The target was large ribosomal subunit protein uL10 from Alcanivorax borkumensis.

Target sequence: MPLNLEDKRAIVASVNAVAAEALSAVVADYRGLTVSQMTELRSKARETGVYLKVVRNTLAKFAVKDTEFECLNDALVGPTVLAFSKDDPGAAARLIKDFAKDHDALEVKALAVGGVTYGAQDIDVLAKLPTRDEAISQLMSVMQAPVAKFVRTLNEVPGKFVRTVAAVKDQKQSAA

Starting minibinder sequence: SEEMRKLARKRQEYFEFMEPDYRKQARKSPKYYDILMMYLEIFLILLIALEGPDSPKTRKYMKMYRELEREFQ

The predicted pose of the binder on its target:
């Protein structure tokens, strides 16, 4: 169906709202993906909390205007899909990287973090960023109980650190 | 331990990747500050566990943590 002006404004408004709140973005070329593969990608995006949208480049450029993702304008060429991370800065990068491993047709074009564009080669670093829960879990797996007591005796350690270390200790005690 | 050292190196890499960009943006939105500080916090806890609270590296990043707190209160 051809888009009328009202539909175009709604798309721009929707993408702009997400772009204003997002922590990072990935732009990928989806040329060569089948409809089935694109449906699978959209499903995985929903599972991981990633906003995924195929948008005409002219509309996408309007949508990211006056956001930190305006830096992506030069990457918005050809058949592109936008993926935004809202709460987890690595979510979109993980989604796109993992999908591209199984489907060569999906090609990362650019990343945007904090108003700066990065090339496809930096996707591994962004994709490996843990969530807070993952970071705490990884800390728990390597941390020894004496560390919690040691950190709590520091005069200048923020109370936040004390609470984080206490949470790790409590989880280890519960698991024992 | 070696696993702890590996994790600390990864956390340093994550923080250093994020810090320049998110620090600039934190002036506009608290979401960037919260994420930046989360990564720095986890890195510092590991660093204290590995090298102690008074090592040169621990003091460097603890100073940075306190500077960021003051900047974005």
């Amino acid at each position: 169906m051809p888009l009328n002006l009202e539909d175009k404004r709604a798309i721009v408004a929707s993408v702009n709202a997400v772009a204003a709140e997002a922590l990072s973005a990935v732009v990928a070329d989806y040329r060569g993906l089948t409809v089935s593969q694109m449906t699978e990608l959209r499903s995985k995006a929903r599972e991981t909390g990633v906003y995924l949208k195929v948008v005409r480049n002219t509309l996408a450029k309007f949508a990211v205007k006056d956001t930190e993702f305006e830096c992506l304008n030069d990457a918005l060429v050809g058949p592109t899909v936008l993926a935004f991370s809202k709460d987890d800065p690595g979510a979109a990068a993980r989604l796109i990287k993992d999908f591209a491993k199984d489907h060569d047709a999906l090609e990362v074009k650019a990343l945007a973090v904090g108003g700066v564009t990065y090339g496809a080669q930096d996707i591994d670093v962004l994709a490996k960023l843990p969530t807070r829960d993952e970071a705490i879990s990884q800390l728990m797996s390597v941390m020894q109980a004496p560390v919690a007591k040691f950190v709590r005796t520091l005069n200048e350690v923020p109370g936040k650190f004390v609470r984080t270390v206490a949470a790790v200790k409590d989880q280890k005690q519960s698991a024992a | 331990s070696e696993e702890m050292r590996k994790l600390a190196r990864k956390r340093q890499e994550y923080f250093e990747f994020m810090e320049p960009d998110y620090r600039k943006q934190a002036r506009k939105s608290p979401k960037y500050y919260d994420i930046l500080m989360m990564y720095l916090e986890i890195f510092l806890i590991l660093l204290i566990a590995l090298e102690g609270p008074d090592s040169p590296k621990t003091r460097k990043y603890m100073k940075m943590y306190r500077e960021l707190e003051r900047e974005f209160q």

All structures and binding effects described here are computed predictions that only experiments could confirm.

## Variant 1

With I35->F in the binder's second helix, the modelled interface improved greatly. The starting design had no reliable placement on the target, whereas this variant docked with F35 against target P89 and L129. The broad aromatic ring probably anchored it on these nonpolar side chains. It became the template for further edits.

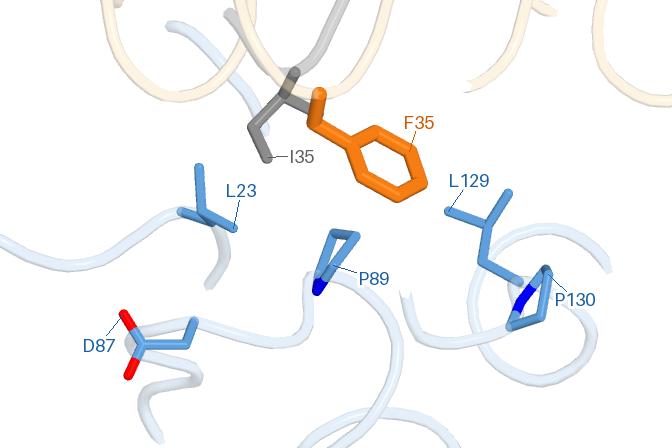
I35->F near target L23, P89 and L129, with the old side chain in gray, the new one in orange and target residues in blue. In every panel, a dashed line is a polar contact in that particular model; only those that persist from model to model count as bonds in the text.

## Variant 2

The edit F17->Y, in the first helix, made the modelled interface deteriorate. Both rings lay against target Y118, D122 and V125, and tyrosine added a hydrogen bond to D122. That bond may not have repaid the cost of removing water from the hydroxyl. The template kept F17.

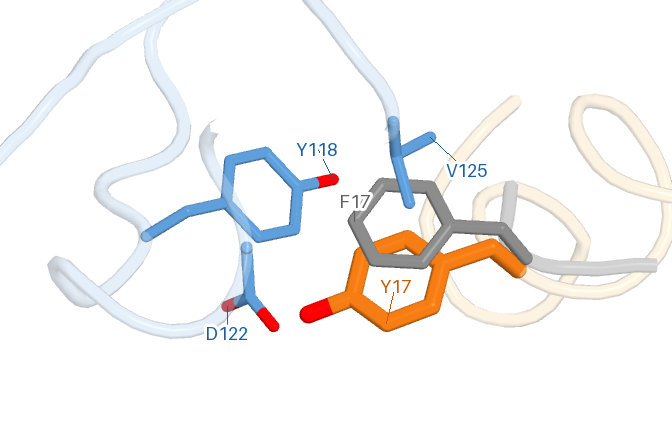
F17->Y beside target Y118, D122 and V125.

## Variant 3

One helical turn along, D21->T caused the modelled interface to deteriorate. Threonine preserved the hydrogen bond to target Y118 but gave up aspartate's contact with target V116, as did binder K24 and Q25. Poorer coverage of that valine was a possible cause, and the template stood.

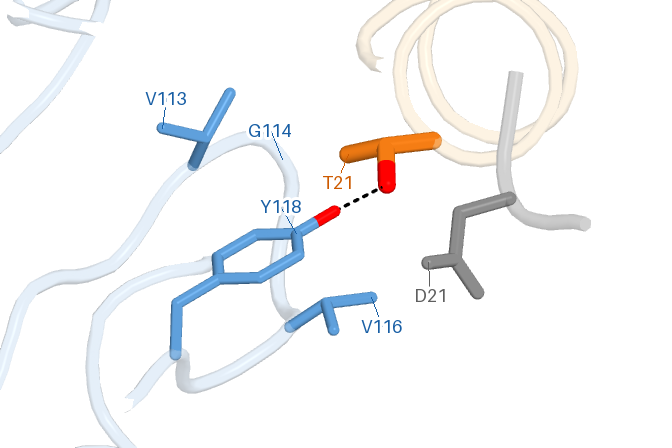
D21->T with target V113, G114, V116 and Y118.

## Variant 4

When R11->A and K24->L were combined, the modelled interface deteriorated sharply. In the template's first helix, R11 had touched target P130 and hydrogen-bonded to Q138, while K24 had rested on target V116. The variant could not be placed reliably, so the effects of its edits could not be separated. Neither was kept.

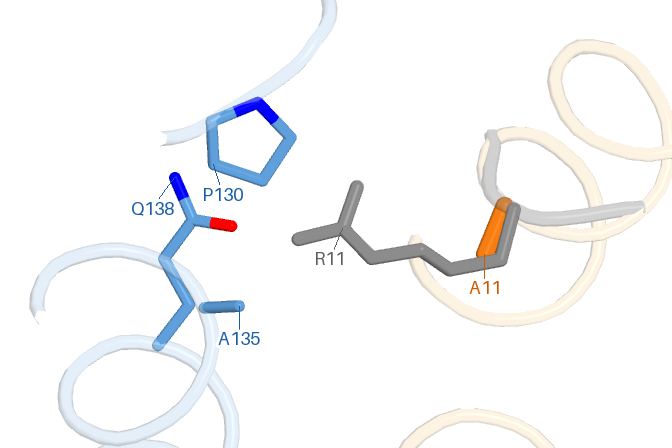
R11->A near target P130, A135 and Q138, with the variant superimposed on the template's pose.

## Variant 5

The modelled interface improved with R11->F, D21->T and F43->Y, and all three entered the template. F11 gave up arginine's hydrogen bond to target Q138 but covered A135 as well as P130, a nonpolar patch suited to a ring. T21 retained the bond to target Y118, and position 43 made no lasting contact before or after. Since D21->T had been unfavorable alone, F11 was a plausible contributor, though it was never tested separately.

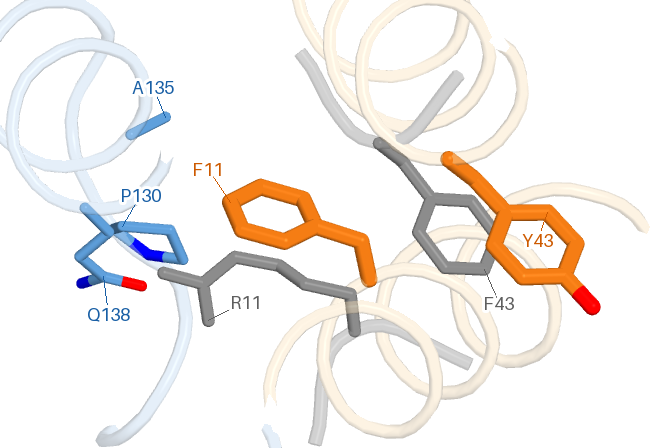
R11->F and F43->Y, shown with target P130, A135 and Q138.

## Variant 6

After E3->V and Y39->M, the modelled interface deteriorated markedly. In the second helix, Y39 had contacted target L129 and P130 and hydrogen-bonded to the P130 backbone. Methionine, which has no hydroxyl, held only L129. Although V3 sat more firmly on target V142, the binder shifted, perhaps for want of the tyrosine's anchoring bond. Both edits were discarded.

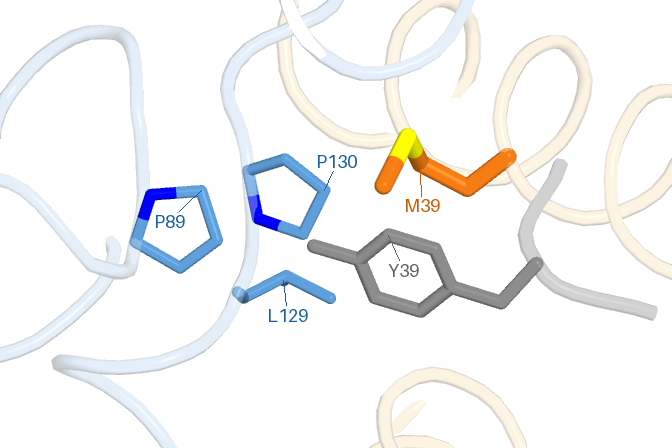
Y39->M among target P89, L129 and P130.

## Variant 7

Y32->W, in the second helix, left the modelled interface essentially unchanged. Tyrosine had met target V113 and G114, while tryptophan met only V113. The larger ring apparently added nothing useful and was not adopted.

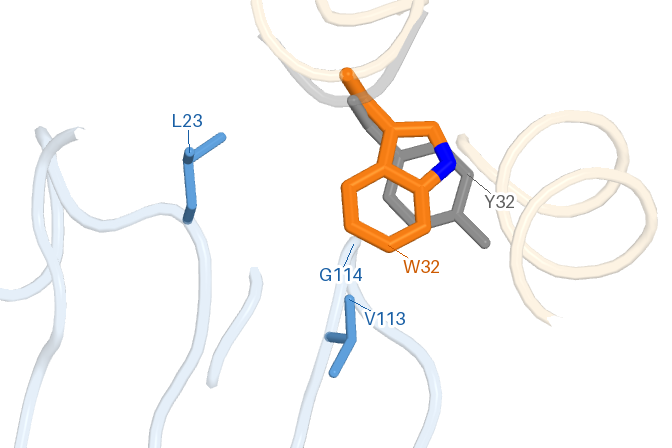
Y32->W next to target L23, V113 and G114.

## Variant 8

Under K31->Y, Y39->I and M62->V, the modelled interface deteriorated severely. Y31 reached target P89 but forfeited lysine's salt bridge to target D87 and hydrogen bond to the K86 backbone. I39 lost target L129 and the bond to the P130 backbone, and V62, in the third helix, only grazed the target. The missing polar links may explain why the binder moved. The template was retained.

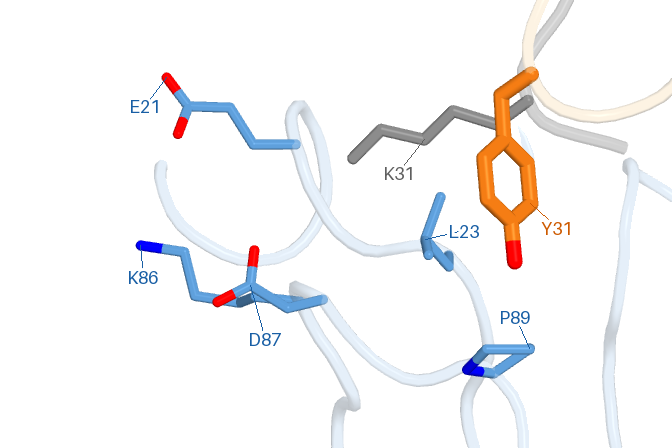
K31->Y near target L23, K86, D87 and P89.

## Variant 9

The modelled interface held roughly steady with T21->V, I45->V and L46->F, so the template stayed. V21 exchanged a hydrogen bond for packing against target V113, V116 and Y118. F46 extended beyond target L139 to V142 and M143, while the shorter V45 gained target F150 but lost L139, L154 and V157. These gains and losses may have cancelled.

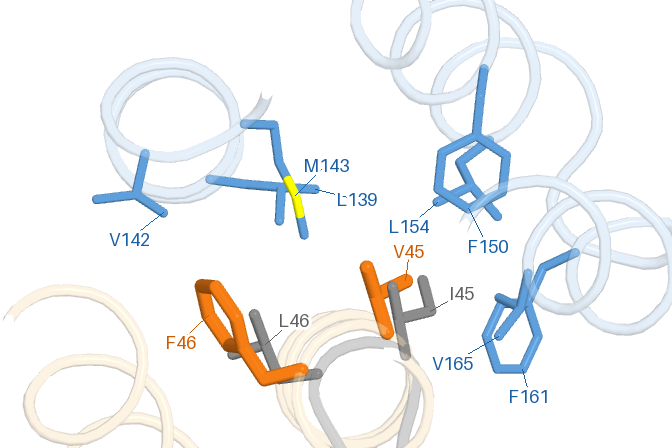
I45->V and L46->F with target L139, V142, M143, F150 and F161.

## Variant 10

E13->D, M38->A and L44->F made the modelled interface deteriorate greatly and were dropped. M38 had spanned target R132 and A135, but alanine reached only R132, and D13 lost an already faint contact. F44 gained target F161 as binder I42 lost it, suggesting that the new ring displaced existing packing.

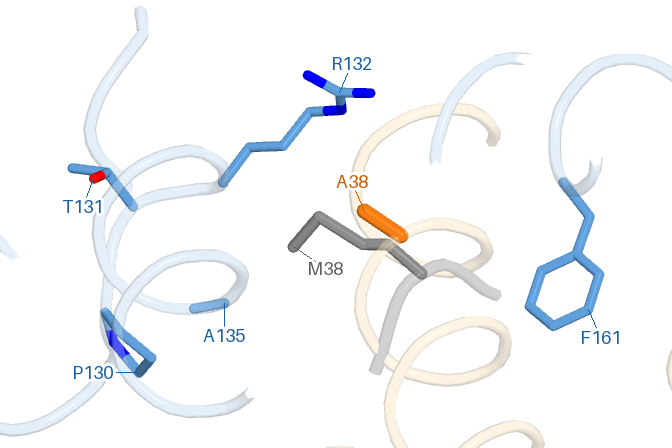
M38->A facing target T131, R132 and A135.

## Variant 11

With R23->E and Y32->F, the modelled interface improved, giving a new template. The local contacts did not explain this: binder position 23 still had no stable partner, and F32 met target V113 and G114 just as tyrosine had. Elsewhere, binder E41 gained a salt bridge to target R163, and binder F17 a backbone hydrogen bond to target Y118.

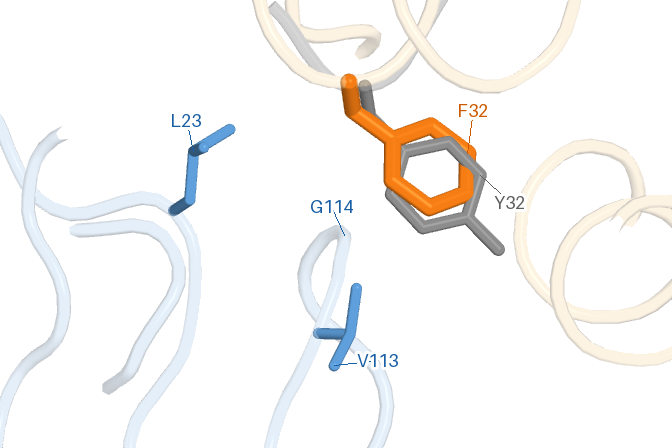
Y32->F alongside target L23, V113 and G114.

## Variant 12

The modelled interface deteriorated on combining F35->I, E41->M and E69->A, and none was kept. Returning to isoleucine at position 35 cost contacts with target L23 and T131. M41 found nonpolar partners, including target L154 and V157, but could not reproduce glutamate's salt bridge to R163 or hydrogen bond to T164. Position 69 remained marginal, so the binder's shift more likely arose from the other edits.

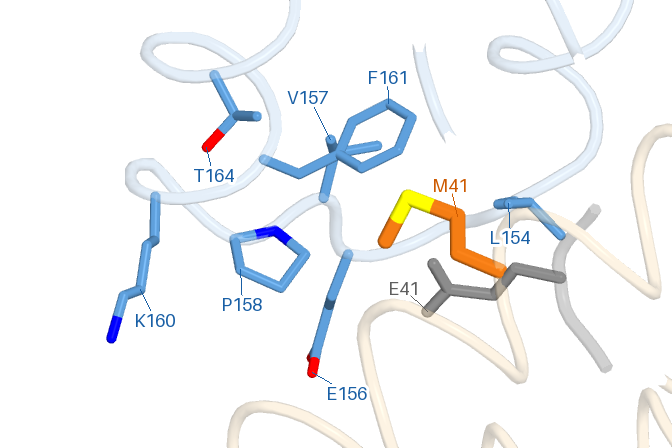
E41->M amid target L154, V157, P158, F161 and T164.

## Variant 13

Pairing M4->V with T21->N caused the modelled interface to deteriorate. V4 still touched target V142, but N21 left target V116 and Y118 to hydrogen-bond with the G114 backbone. Threonine's methyl group may have suited that partly nonpolar surface better than an amide. The template did not change.

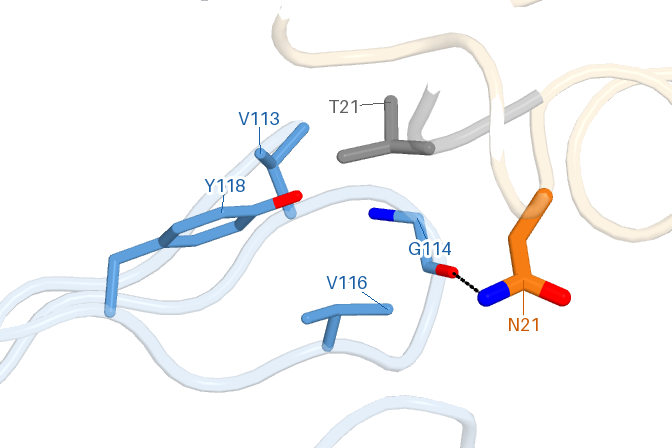
T21->N near target G114, V116 and Y118.

## Variant 14

Following M18->Y and M38->D, the modelled interface deteriorated steeply, and both were set aside. Y18 made firmer contact with target V113 and Y118, and D38 formed a salt bridge with target R132. However, the first helix lost contacts at target V125, K128 and V142. The bulkier ring or a partly buried charge may have disturbed the wider fit.

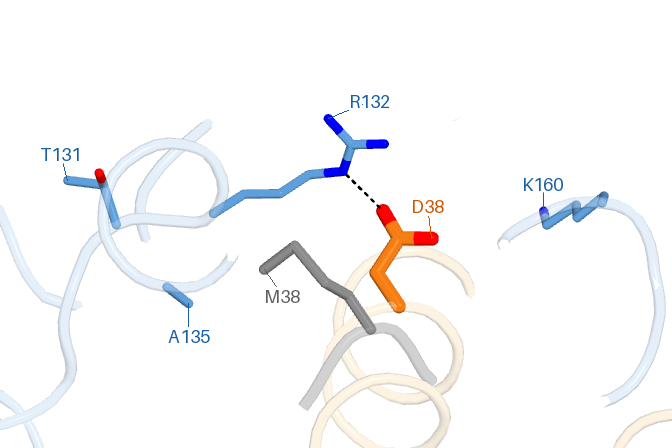
M38->D beside target T131, R132 and A135.

## Variant 15

The modelled interface deteriorated substantially with F17->I, Q25->A and M38->N, leaving the template in place. I17 kept most of phenylalanine's partners but no longer reached target L129, and A25, in a binder loop, lost target G114. N38 still lay against target R132, although its short polar side chain probably matched arginine's hydrocarbon stem less well.

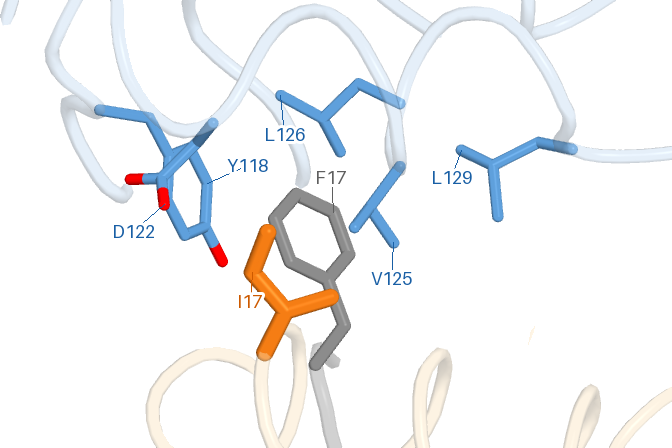
F17->I with target Y118, D122, V125, L126 and L129.

## Variant 16

On introducing F11->W and R27->N, the modelled interface deteriorated. W11 held target P130 and A135 and added a hydrogen bond to Q138, while loop position 27 remained without a steady partner, so neither site revealed a cause. Farther away, binder E41 lost its salt bridge to target R163. Neither edit was carried forward.

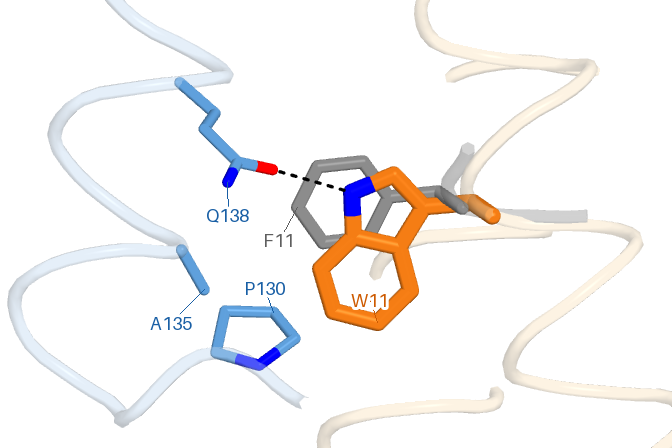
F11->W by target P130, A135 and Q138.

## Variant 17

With E13->D, K31->F and I48->V, the modelled interface deteriorated, and the template was kept. F31 stayed on target L23 but lost the salt bridge to D87 and the hydrogen bond to the backbone of target E21. The shorter D13 only brushed target V125, while V48 retained target F150 and L154. The loss of lysine's polar contacts was a plausible cause.

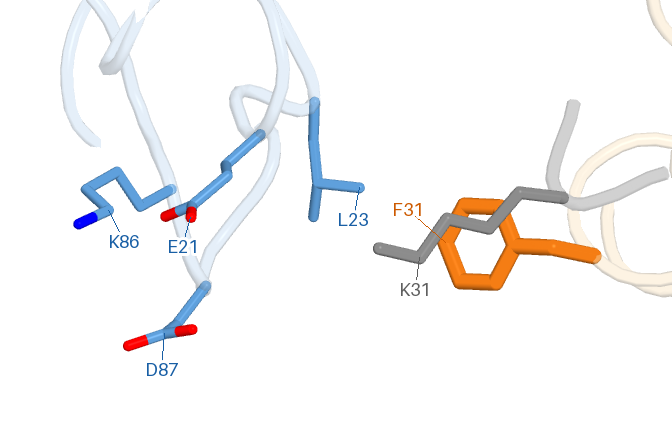
K31->F among target E21, L23, K86 and D87.

## The final template

The best design overall carried R11->F, D21->T, R23->E, Y32->F, I35->F and F43->Y, from variants 1, 5 and 11. Its modelled interface was greatly improved over the start and was predicted with confidence.

Final sequence: SEEMRKLARKFQEYFEFMEPTYEKQARKSPKFYDFLMMYLEIYLILLIALEGPDSPKTRKYMKMYRELEREFQ

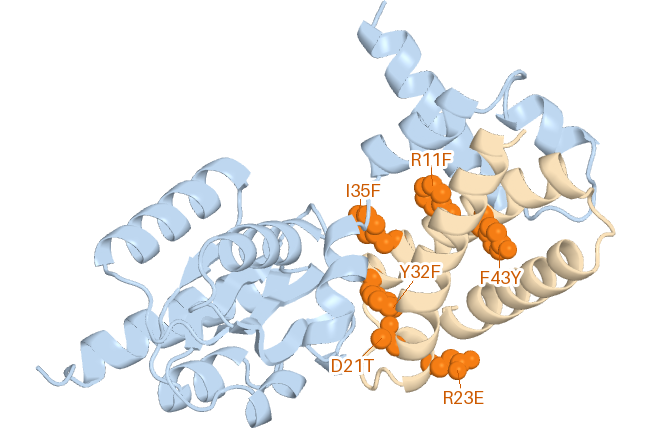
The final complex, with the target in pale blue, the binder in pale orange and side chains that differ from the start as orange spheres.

The predictions favored aromatic side chains on the target's nonpolar patches. Binder F35, against target L23, P89 and T131, had the clearest support. Binder F11 covered target P130 and A135, binder Y14 and F17 converged on target L129, and binder F32 met target V113. Along the second helix, aliphatic I42, I45, L46 and I48 matched a hydrophobic surface that included target L139, F150 and F161.

The favored designs also kept specific polar links: a positive K31 for target D87, a negative E41 for target R163, and the Y39 hydroxyl for the target's P130 backbone. Every variant that replaced one of these, or M38, fared worse, although each also carried other edits.

The predictions therefore argued against removing those links, shortening M38 or adding a hydroxyl to F17. Tryptophan brought no evident benefit at positions 11 or 32, and an extra hydrogen bond or salt bridge did not reliably improve the modelled interface, particularly when established contacts were lost elsewhere.